# Loop by loop: a nanobody against a DUF1330 protein

The starting design was a nanobody with several phenylalanines in its binding loops, CDR1, CDR2 and CDR3. It had no well-defined position on its target, a DUF1330 domain-containing protein from Actinomycetes.

Target sequence: MSAYVISEVRIRDESLAGQYMKLAAASIEKHGGRYVVRGAEPVVAEGDWDDDRRVVVVEFPDMKHLEDWYASSDYVEALKLRKDAVDRRLLFVHGVAPSNSER

Starting nanobody: QVQLVESGGGLVQPGGSLRLSCAASGFSFEFFNMYWVRQPPGKGLEWVSGIFAFSDRTIYADSVEGRFTIIRDNDKKMVYLQMTSLKTEDTAVYYCAKGFIFGRPGEIDYEGQGTQVTVSS

Structure prediction before any mutation:
């Protein structure tokens, strides 16, 4: 069952953000993650949304892969830059099982 | 630090073609929207074209659509502007420009030094 990292992100420092994103992307790929949304400005249908926040969604094969990635030394190196690079809200959620895709 | 170096400008006859190149360095090129802007003689800067960081989406000013093509090569850190069916009104200094990470279309952070394109008989 797929698991998802959802980030609502604002850039604090462009140079550090570039460095963070390079390390983060490499760690995600190494641990089986796949970007499904990568910095999109959302279309706001209802509710309030910050003008300068963007959405990132990464799919992992399951929550175990996601948790292993988040705790990995590869991603911990990226995290050293993250606080000064970006502000974010970060969510880990379970996807739904494709109940009929395996017929 | 950030450098954008344009080349490929020159003198060309109306109806001719040119390909501009932009070599980028000093930033994580693959994460940034990239643009071409131009300054015709005696006028201000005008927007020409843009290419997005994470898609093959491209955008063009109405005056150049169908004639100009923007291309990026993330491996070589290059942006190109393929210009065809050139007109005298395309005469300008052309600048390569860098946007912001997750920036809106047309938001420019840095411009290069420019390359002259002259379209004349």
């Amino acid at each position: 069952m797929s698991a998802y990292v959802i980030s609502e992100v604002r850039i604090r420092d462009e140079s550090l953000a570039g460095q963070y994103m390079k390390l983060a992307a490499a760690s995600i790929e190494k641990h089986g993650g796949r970007y499904v949304v990568r910095g999109a400005e959302p279309v706001v249908a209802e509710g309030d949304w910050d003008d300068d926040r963007r959405v990132v969604v990464v799919e992992f094969p399951d929550m175990k892969h996601l948790e292993d990635w988040y705790a990995s030394s590869d991603y911990v190196e990226a995290l050293k830059l993250r606080k000064d690079a970006v502000d974010r809200r970060l969510l880990f959620v379970h996807g739904v099982a494709p109940s009929n895709s395996e017929r | 630090q950030v450098q954008l170096v344009e080349s490929g400008g020159g003198l060309v006859q109306p109806g001719g073609s040119l390909r501009l190149s932009c070599a980028a360095s000093g930033f994580s090129f693959e994460f940034f929207n990239m643009y071409w802007v131009r300054q015709p003689p005696g006028k201000g800067l005008e927007w020409v074209s843009g290419i997005f960081a994470f898609s093959d989406r491209t955008i063009y000013a109405d005056s150049v659509e169908g004639r100009f093509t923007i291309i990026r090569d993330n491996d070589k850190k290059m942006v190109y502007l393929q210009m065809t069916s050139l007109k005298t009104e395309d005469t300008a200094v052309y600048y390569c420009a860098k946007g912001f990470i997750f920036g809106r279309p047309g938001e420019i952070d840095y411009e290069g030094q420019g390359t002259q394109v002259t379209v004349s008989s």

All structures and effects described here were computed, by predicting each complex and evaluating its interface, and none was measured. Residues are numbered sequentially along each chain, without an antibody numbering scheme.

## CDR1 and CDR3

The first step made the substitution Ser28→Arg in the binder's CDR1, where, without a settled pose, serine had no identifiable partner. Predicted binding was weaker. The variant could not be placed reliably either, so no contact explained the decline.

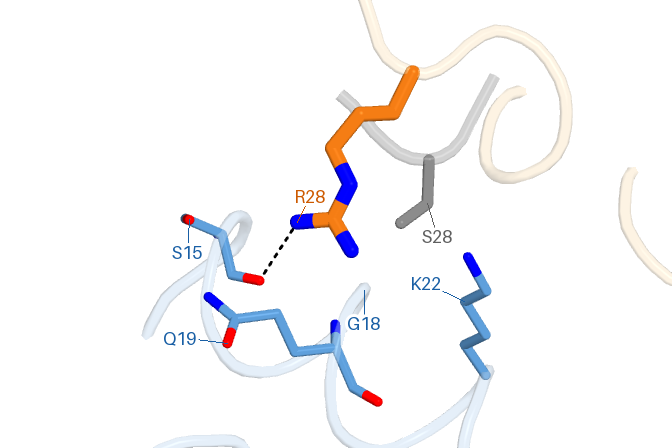
Ser28→Arg, with the old side chain in gray, the new one in orange, and target Ser15, Gly18, Gln19 and Lys22 in blue. Here and below, any dashes link polar atoms that lie close in one sampled model; only those that persist from model to model count as bonds in the text.

The next step combined Ser28→Phe with Phe100→Lys and Phe102→Gly in CDR3, again at positions without known partners. This variant was less likely to bind than the start, by the model. Its placement remained uncertain, and the three effects could not be separated.

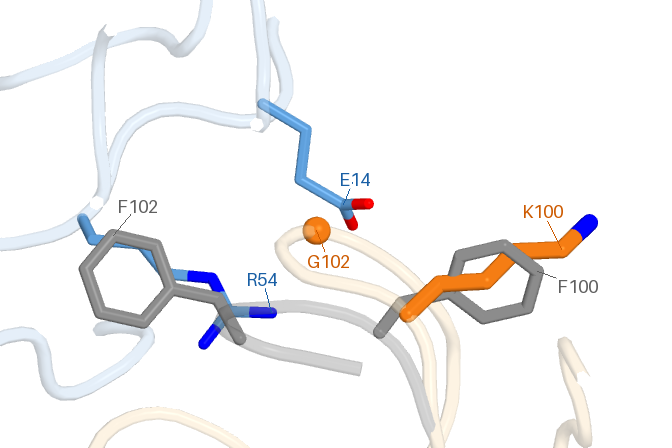
Phe102→Gly and Phe100→Lys with target Glu14 and Arg54, the old binder laid onto the new pose.

Phe31→Trp enlarged a CDR1 ring whose contacts were likewise undefined. Predicted affinity was lower, and no dependable arrangement emerged to show why.

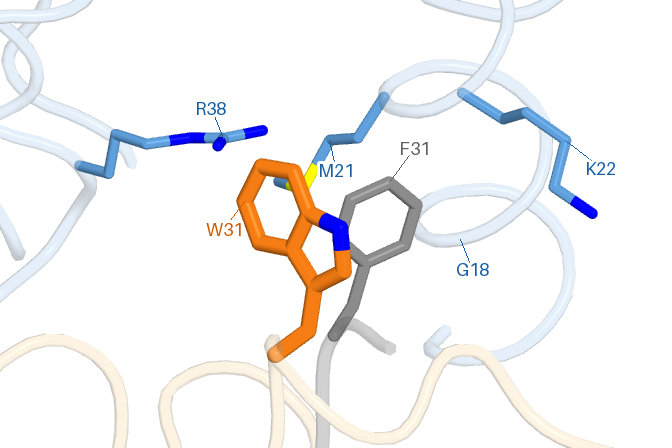
Phe31→Trp with target Gly18, Met21, Lys22 and Arg38.

Phe102→Val exchanged a CDR3 ring, also without an assigned partner, for a small branched side chain. It was predicted to impair binding. The complex stayed unresolved, and the start remained the running best.

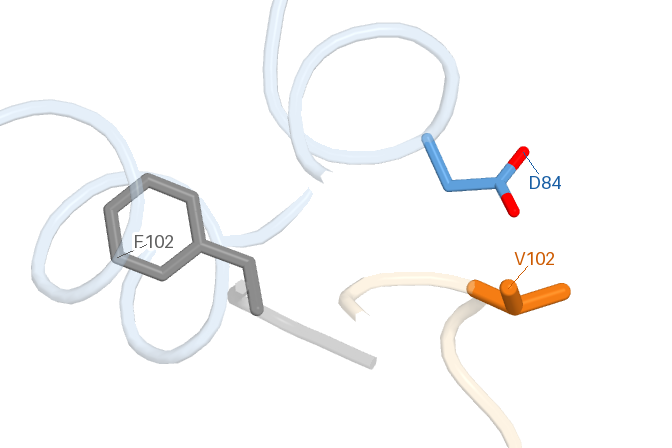
Phe102→Val with target Asp84, the old binder laid onto the new pose.

Ser28→Asp put a negative charge in place of the CDR1 serine. Predicted binding was far stronger, and this variant became the running best. The nanobody now took a defined pose, with its Asp28 forming a salt bridge to Lys22 on a target helix. Charge pairing probably helped fix the loop there, which would also fit the poor result with positively charged arginine.

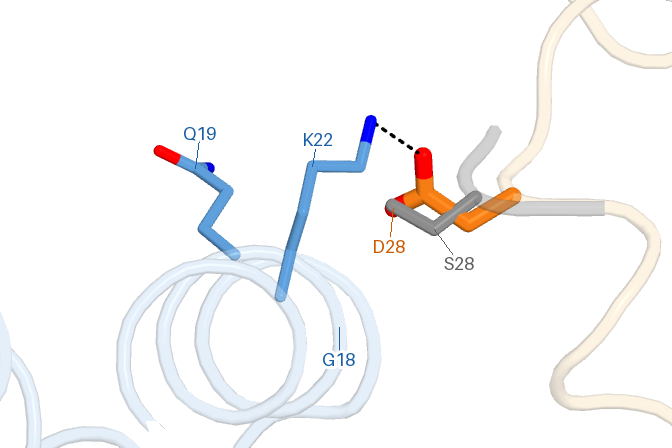
Ser28→Asp with target Gly18, Gln19 and Lys22.

## The surface around target Met21

In CDR2, Phe54→Gln replaced a ring that rested against target Met21 and Arg38. Predicted affinity was much lower than for the running best, and the pose became uncertain. A flexible polar amide was probably a poor replacement for a flat face that could lie along the arginine.

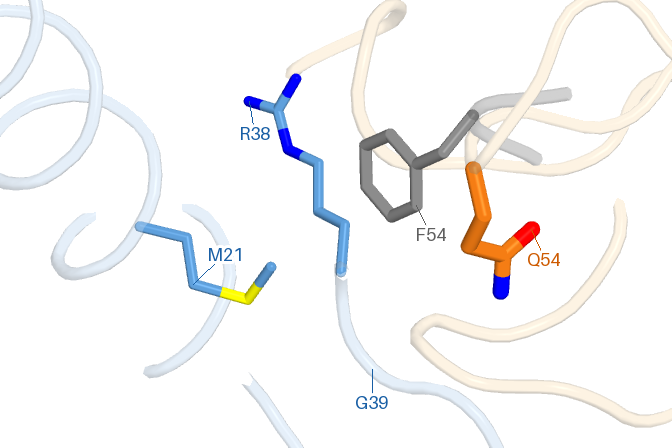
Phe54→Gln with target Met21, Arg38 and Gly39.

Phe32→His, Phe100→Gly and Ile101→Phe were made together. Both phenylalanines had touched target Glu14, while the isoleucine had contacted target Ile11, Glu14, Ala17 and Met21 and hydrogen-bonded to Glu14 through its backbone. The combination was predicted to impair binding. His32 and Gly100 made no lasting contact, and Phe101 reached target Gly18 but gave up Met21 and the hydrogen bond. Binder Phe54, Phe102 and Arg104 also lost contacts with target Met21, Val9 and Asp51, respectively, suggesting a wider shift that could not be traced to one substitution.

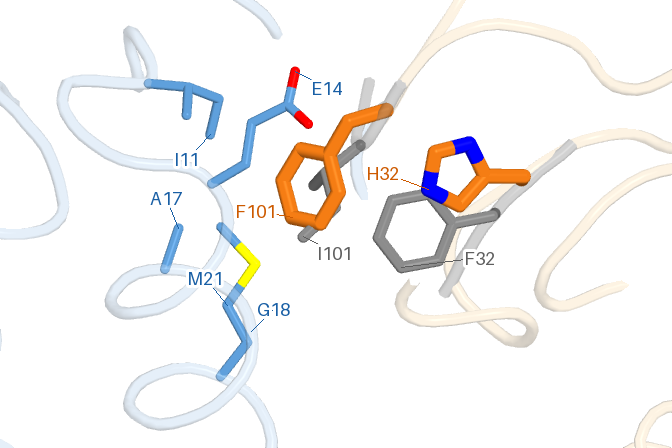
Ile101→Phe and Phe32→His with target Ile11, Glu14, Ala17, Gly18 and Met21.

Another step joined Phe31→Leu, Ile101→Lys and Phe102→Trp. In the running best, Phe31 lay against target Gly18, Met21 and Lys22, and Ile101 met both that helix and target Ile11. Phe102 touched target Val9, Ile11, Met21, Gly39 and Arg54, with a hydrogen bond from its backbone to Arg54. By the model, the variant was far less likely to bind, and it had no reliable placement. A charge or a bulkier ring may have fitted this largely nonpolar patch badly, though neither was tested alone.

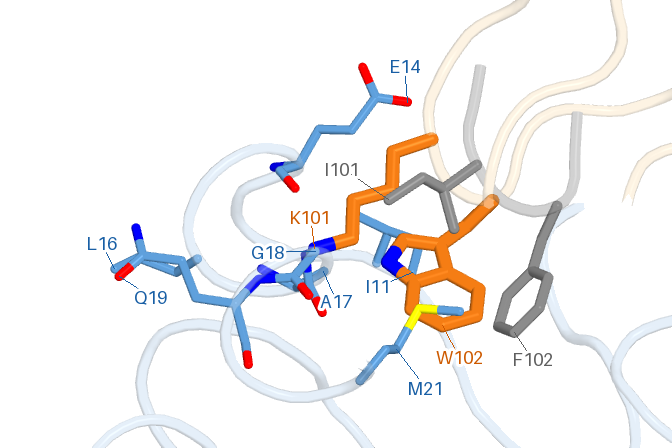
Phe102→Trp and Ile101→Lys laid onto the earlier design's pose, with target residues including Ile11, Glu14, Ala17 and Met21.

Gly103→Lys added a long, positive side chain where the binder had only grazed target Arg54. Predicted binding was much weaker, and the defined pose disappeared. Crowding, repulsion from the arginine or loss of a backbone shape available to glycine could each have contributed.

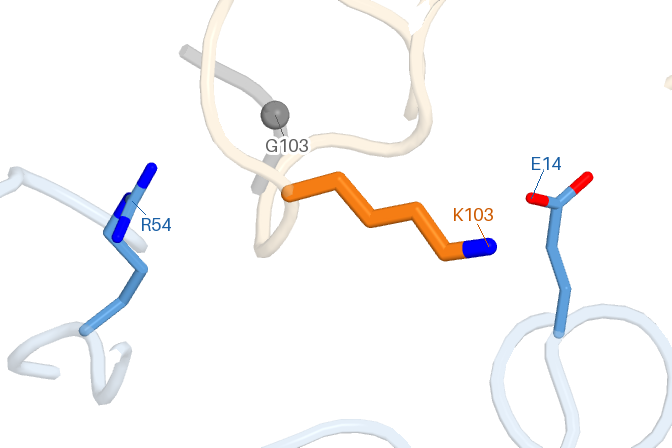
Gly103→Lys with target Glu14 and Arg54.

## Around target Lys22, Arg38 and Asp51

Asp28→Tyr, Phe102→Ala and Arg104→Lys altered three contacts at once: the salt bridge to target Lys22, the ring's broad packing, and a salt bridge to target Asp51. Predicted affinity fell sharply, with no clear docking position left. Lysine preserved the charge at binder position 104, so the other two changes were chemically more drastic, but their shares were unknown.

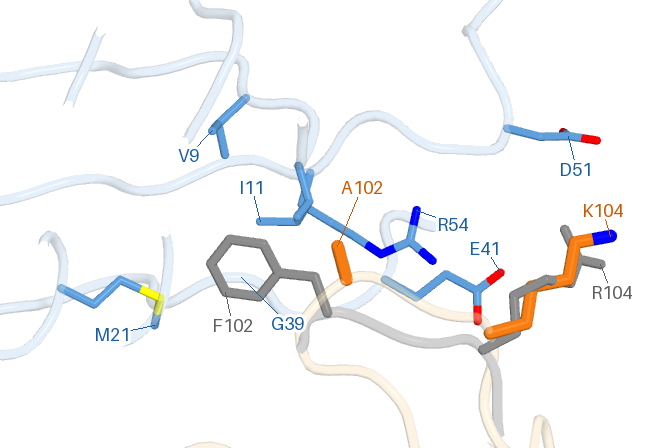
Phe102→Ala and Arg104→Lys laid onto the earlier design's pose, with target residues including Val9, Ile11, Met21, Asp51 and Arg54.

Phe54→Pro put a backbone-constraining residue in place of the ring beside target Met21 and Arg38. It was predicted to impair binding severely. The nanobody no longer settled on the target, plausibly because the aromatic surface was gone and CDR2 may have been distorted as well.

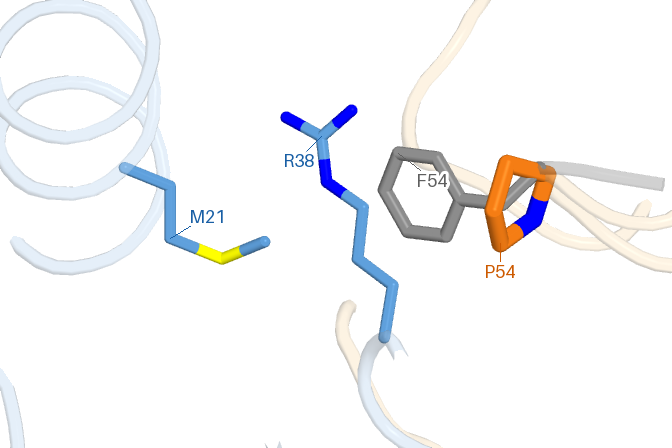
Phe54→Pro with target Met21 and Arg38.

Asp28→Gln exchanged the partner of target Lys22 for a longer, neutral side chain. Predicted binding was weaker, although a defined pose survived. Gln28 leaned on target Gly18 without a salt bridge, and binder Phe54 lost contact with target Met21. Together with the serine and arginine variants, this suggested that position 28 benefited from negative charge more than from polarity alone.

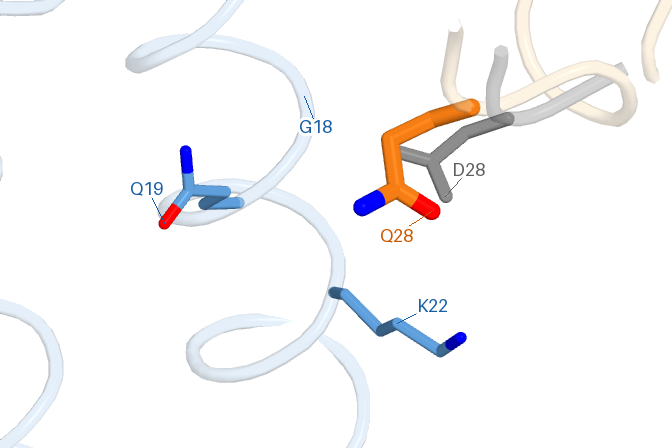
Asp28→Gln with target Gly18, Gln19 and Lys22.

Asp56→Gly, Phe102→Gly and Pro105→Arg came next. Binder Asp56 had no consistent partner and Pro105 only brushed target Glu41, whereas Phe102 sat among target Val9, Ile11, Met21, Gly39 and Arg54. The model made this variant much less likely to bind and could not place it with confidence. Removal of the well-packed ring was the likeliest cause, though the step did not isolate it.

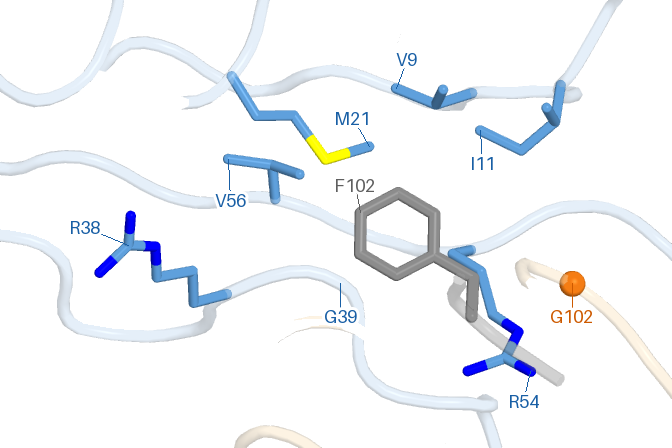
Phe102→Gly with target Val9, Ile11, Met21, Arg38, Gly39, Arg54 and Val56.

Phe54→Glu placed an acid where the ring had met target Met21 and Arg38. Predicted affinity was far lower. Despite the nearby arginine, no stable arrangement with a salt bridge appeared. Glutamine, proline and glutamate had all fared alike, which pointed to the missing ring as their common defect.

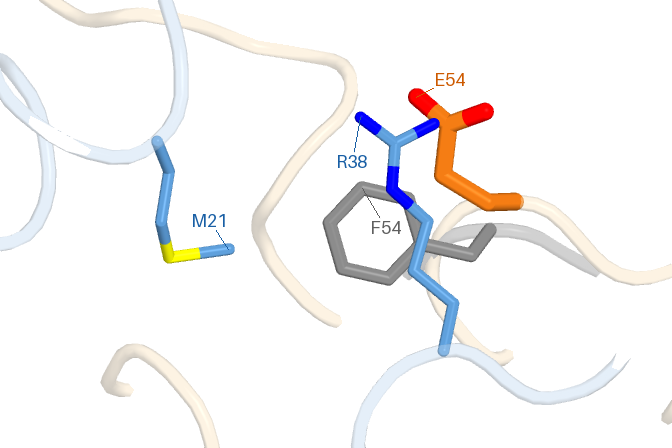
Phe54→Glu with target Met21 and Arg38.

## The target's Glu41 loop and its helix

Phe52→Glu, Phe100→Lys and Pro105→Arg were applied to the running best, which still carried only Ser28→Asp. Binder Phe52 had made no persistent contact, Phe100 had lain against target Glu14, and Pro105 had skimmed target Glu41. The set was predicted to improve binding, and all three substitutions were carried forward.

Glu52 still lacked a steady partner, and Lys100 kept the contact with target Glu14. Arg105 lay along target Glu41, engaging it through both a salt bridge and a backbone hydrogen bond. Elsewhere, binder Asp28 added packing against target Lys22, and the backbone of binder Gly103 bonded to target Arg54. A closer fit of CDR3 may have explained the gain, but no single substitution could be credited.

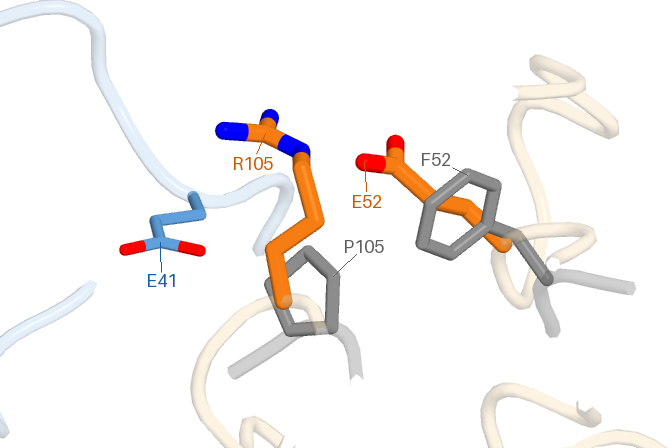
Pro105→Arg and Phe52→Glu with target Glu41.

Phe31→His changed the ring covering target Gly18, Met21 and Lys22. Against the new running best, predicted binding was weaker. Histidine touched the same three residues, so the contacts alone did not explain the result. Since tryptophan had also fared worse in the starting design, phenylalanine may have offered the most suitable size and nonpolar character of the three.

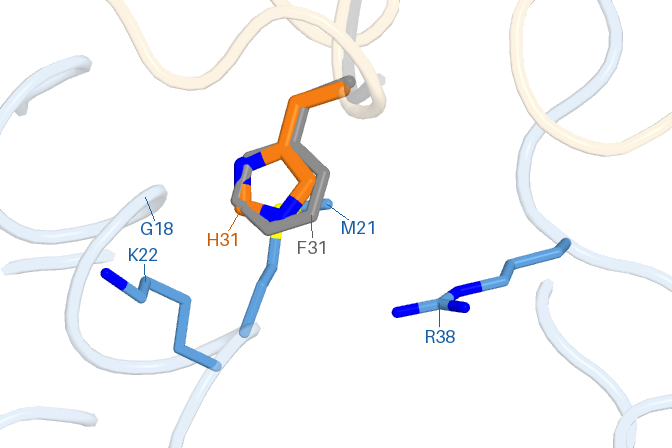
Phe31→His with target Gly18, Met21, Lys22 and Arg38.

Arg105→Phe put a neutral ring in place of the side chain paired with target Glu41. Predicted affinity was higher, and the substitution was kept. Phe105 retained the backbone hydrogen bond to Glu41, without the salt bridge or packing. Binder Glu52 now touched target Ala40 and hydrogen-bonded to the backbone of target Glu41, while binder Phe54 lost its contact with target Met21. The salt bridge thus appeared dispensable, and the gain may have come indirectly, from CDR2 settling against the target loop.

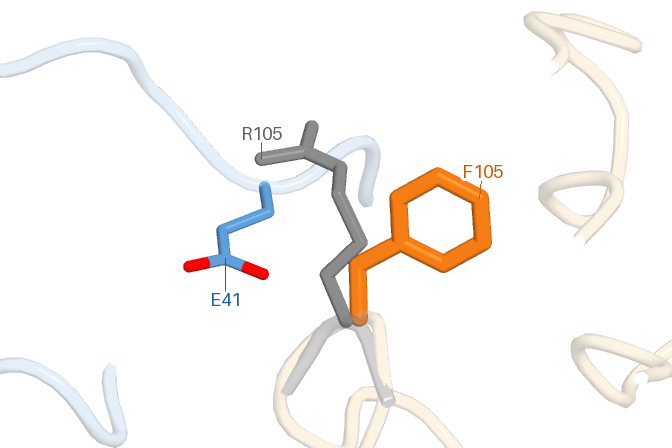
Arg105→Phe with target Glu41.

## The interface as a whole

The best design overall carried Ser28→Asp, Phe52→Glu, Phe100→Lys and Pro105→Phe. Its predicted binding was far stronger than that of the start, and its interface was modelled with moderate confidence.

Final nanobody: QVQLVESGGGLVQPGGSLRLSCAASGFDFEFFNMYWVRQPPGKGLEWVSGIEAFSDRTIYADSVEGRFTIIRDNDKKMVYLQMTSLKTEDTAVYYCAKGKIFGRFGEIDYEGQGTQVTVSS

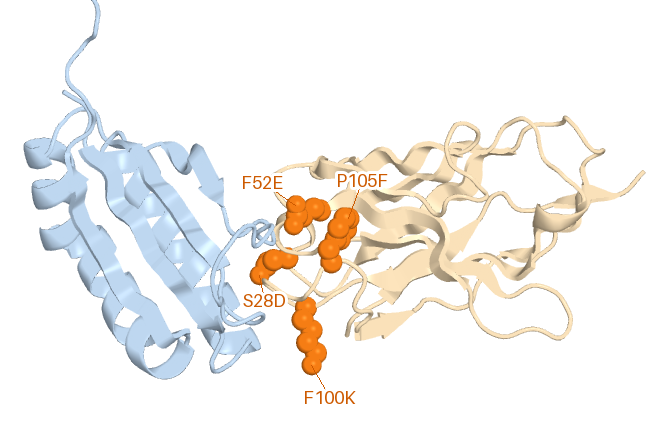
The whole final complex, with the target in pale blue, the binder in pale orange, and side chains that differ from the start as orange spheres.

The predictions favored a binder with a nonpolar center and polar contacts around it. In the center, binder Phe31 covered the target helix at Gly18, Met21 and Lys22, Phe54 lay against target Arg38, and Ile101 and Phe102 shared the patch around target Ile11 and Met21. Support for these last two came mostly from their contacts and from combined substitutions.

Around that center, the clearest preference was for an acid at binder position 28, facing target Lys22. The backbone of CDR3 supplied hydrogen bonds from position 101 to target Glu14, from 102 and 103 to target Arg54, and from 105 to target Glu41. Phenylalanine was preferred to arginine at 105, while Glu52 and Lys100 were supported only as part of a set. Binder Asp109 remained close to the like charge of target Glu14, a possible liability that went untested.

The predictions disfavored a neutral or positive residue at binder position 28, histidine or tryptophan at 31, lysine in place of Gly103, and loss of the aromatic ring at 54 or 102.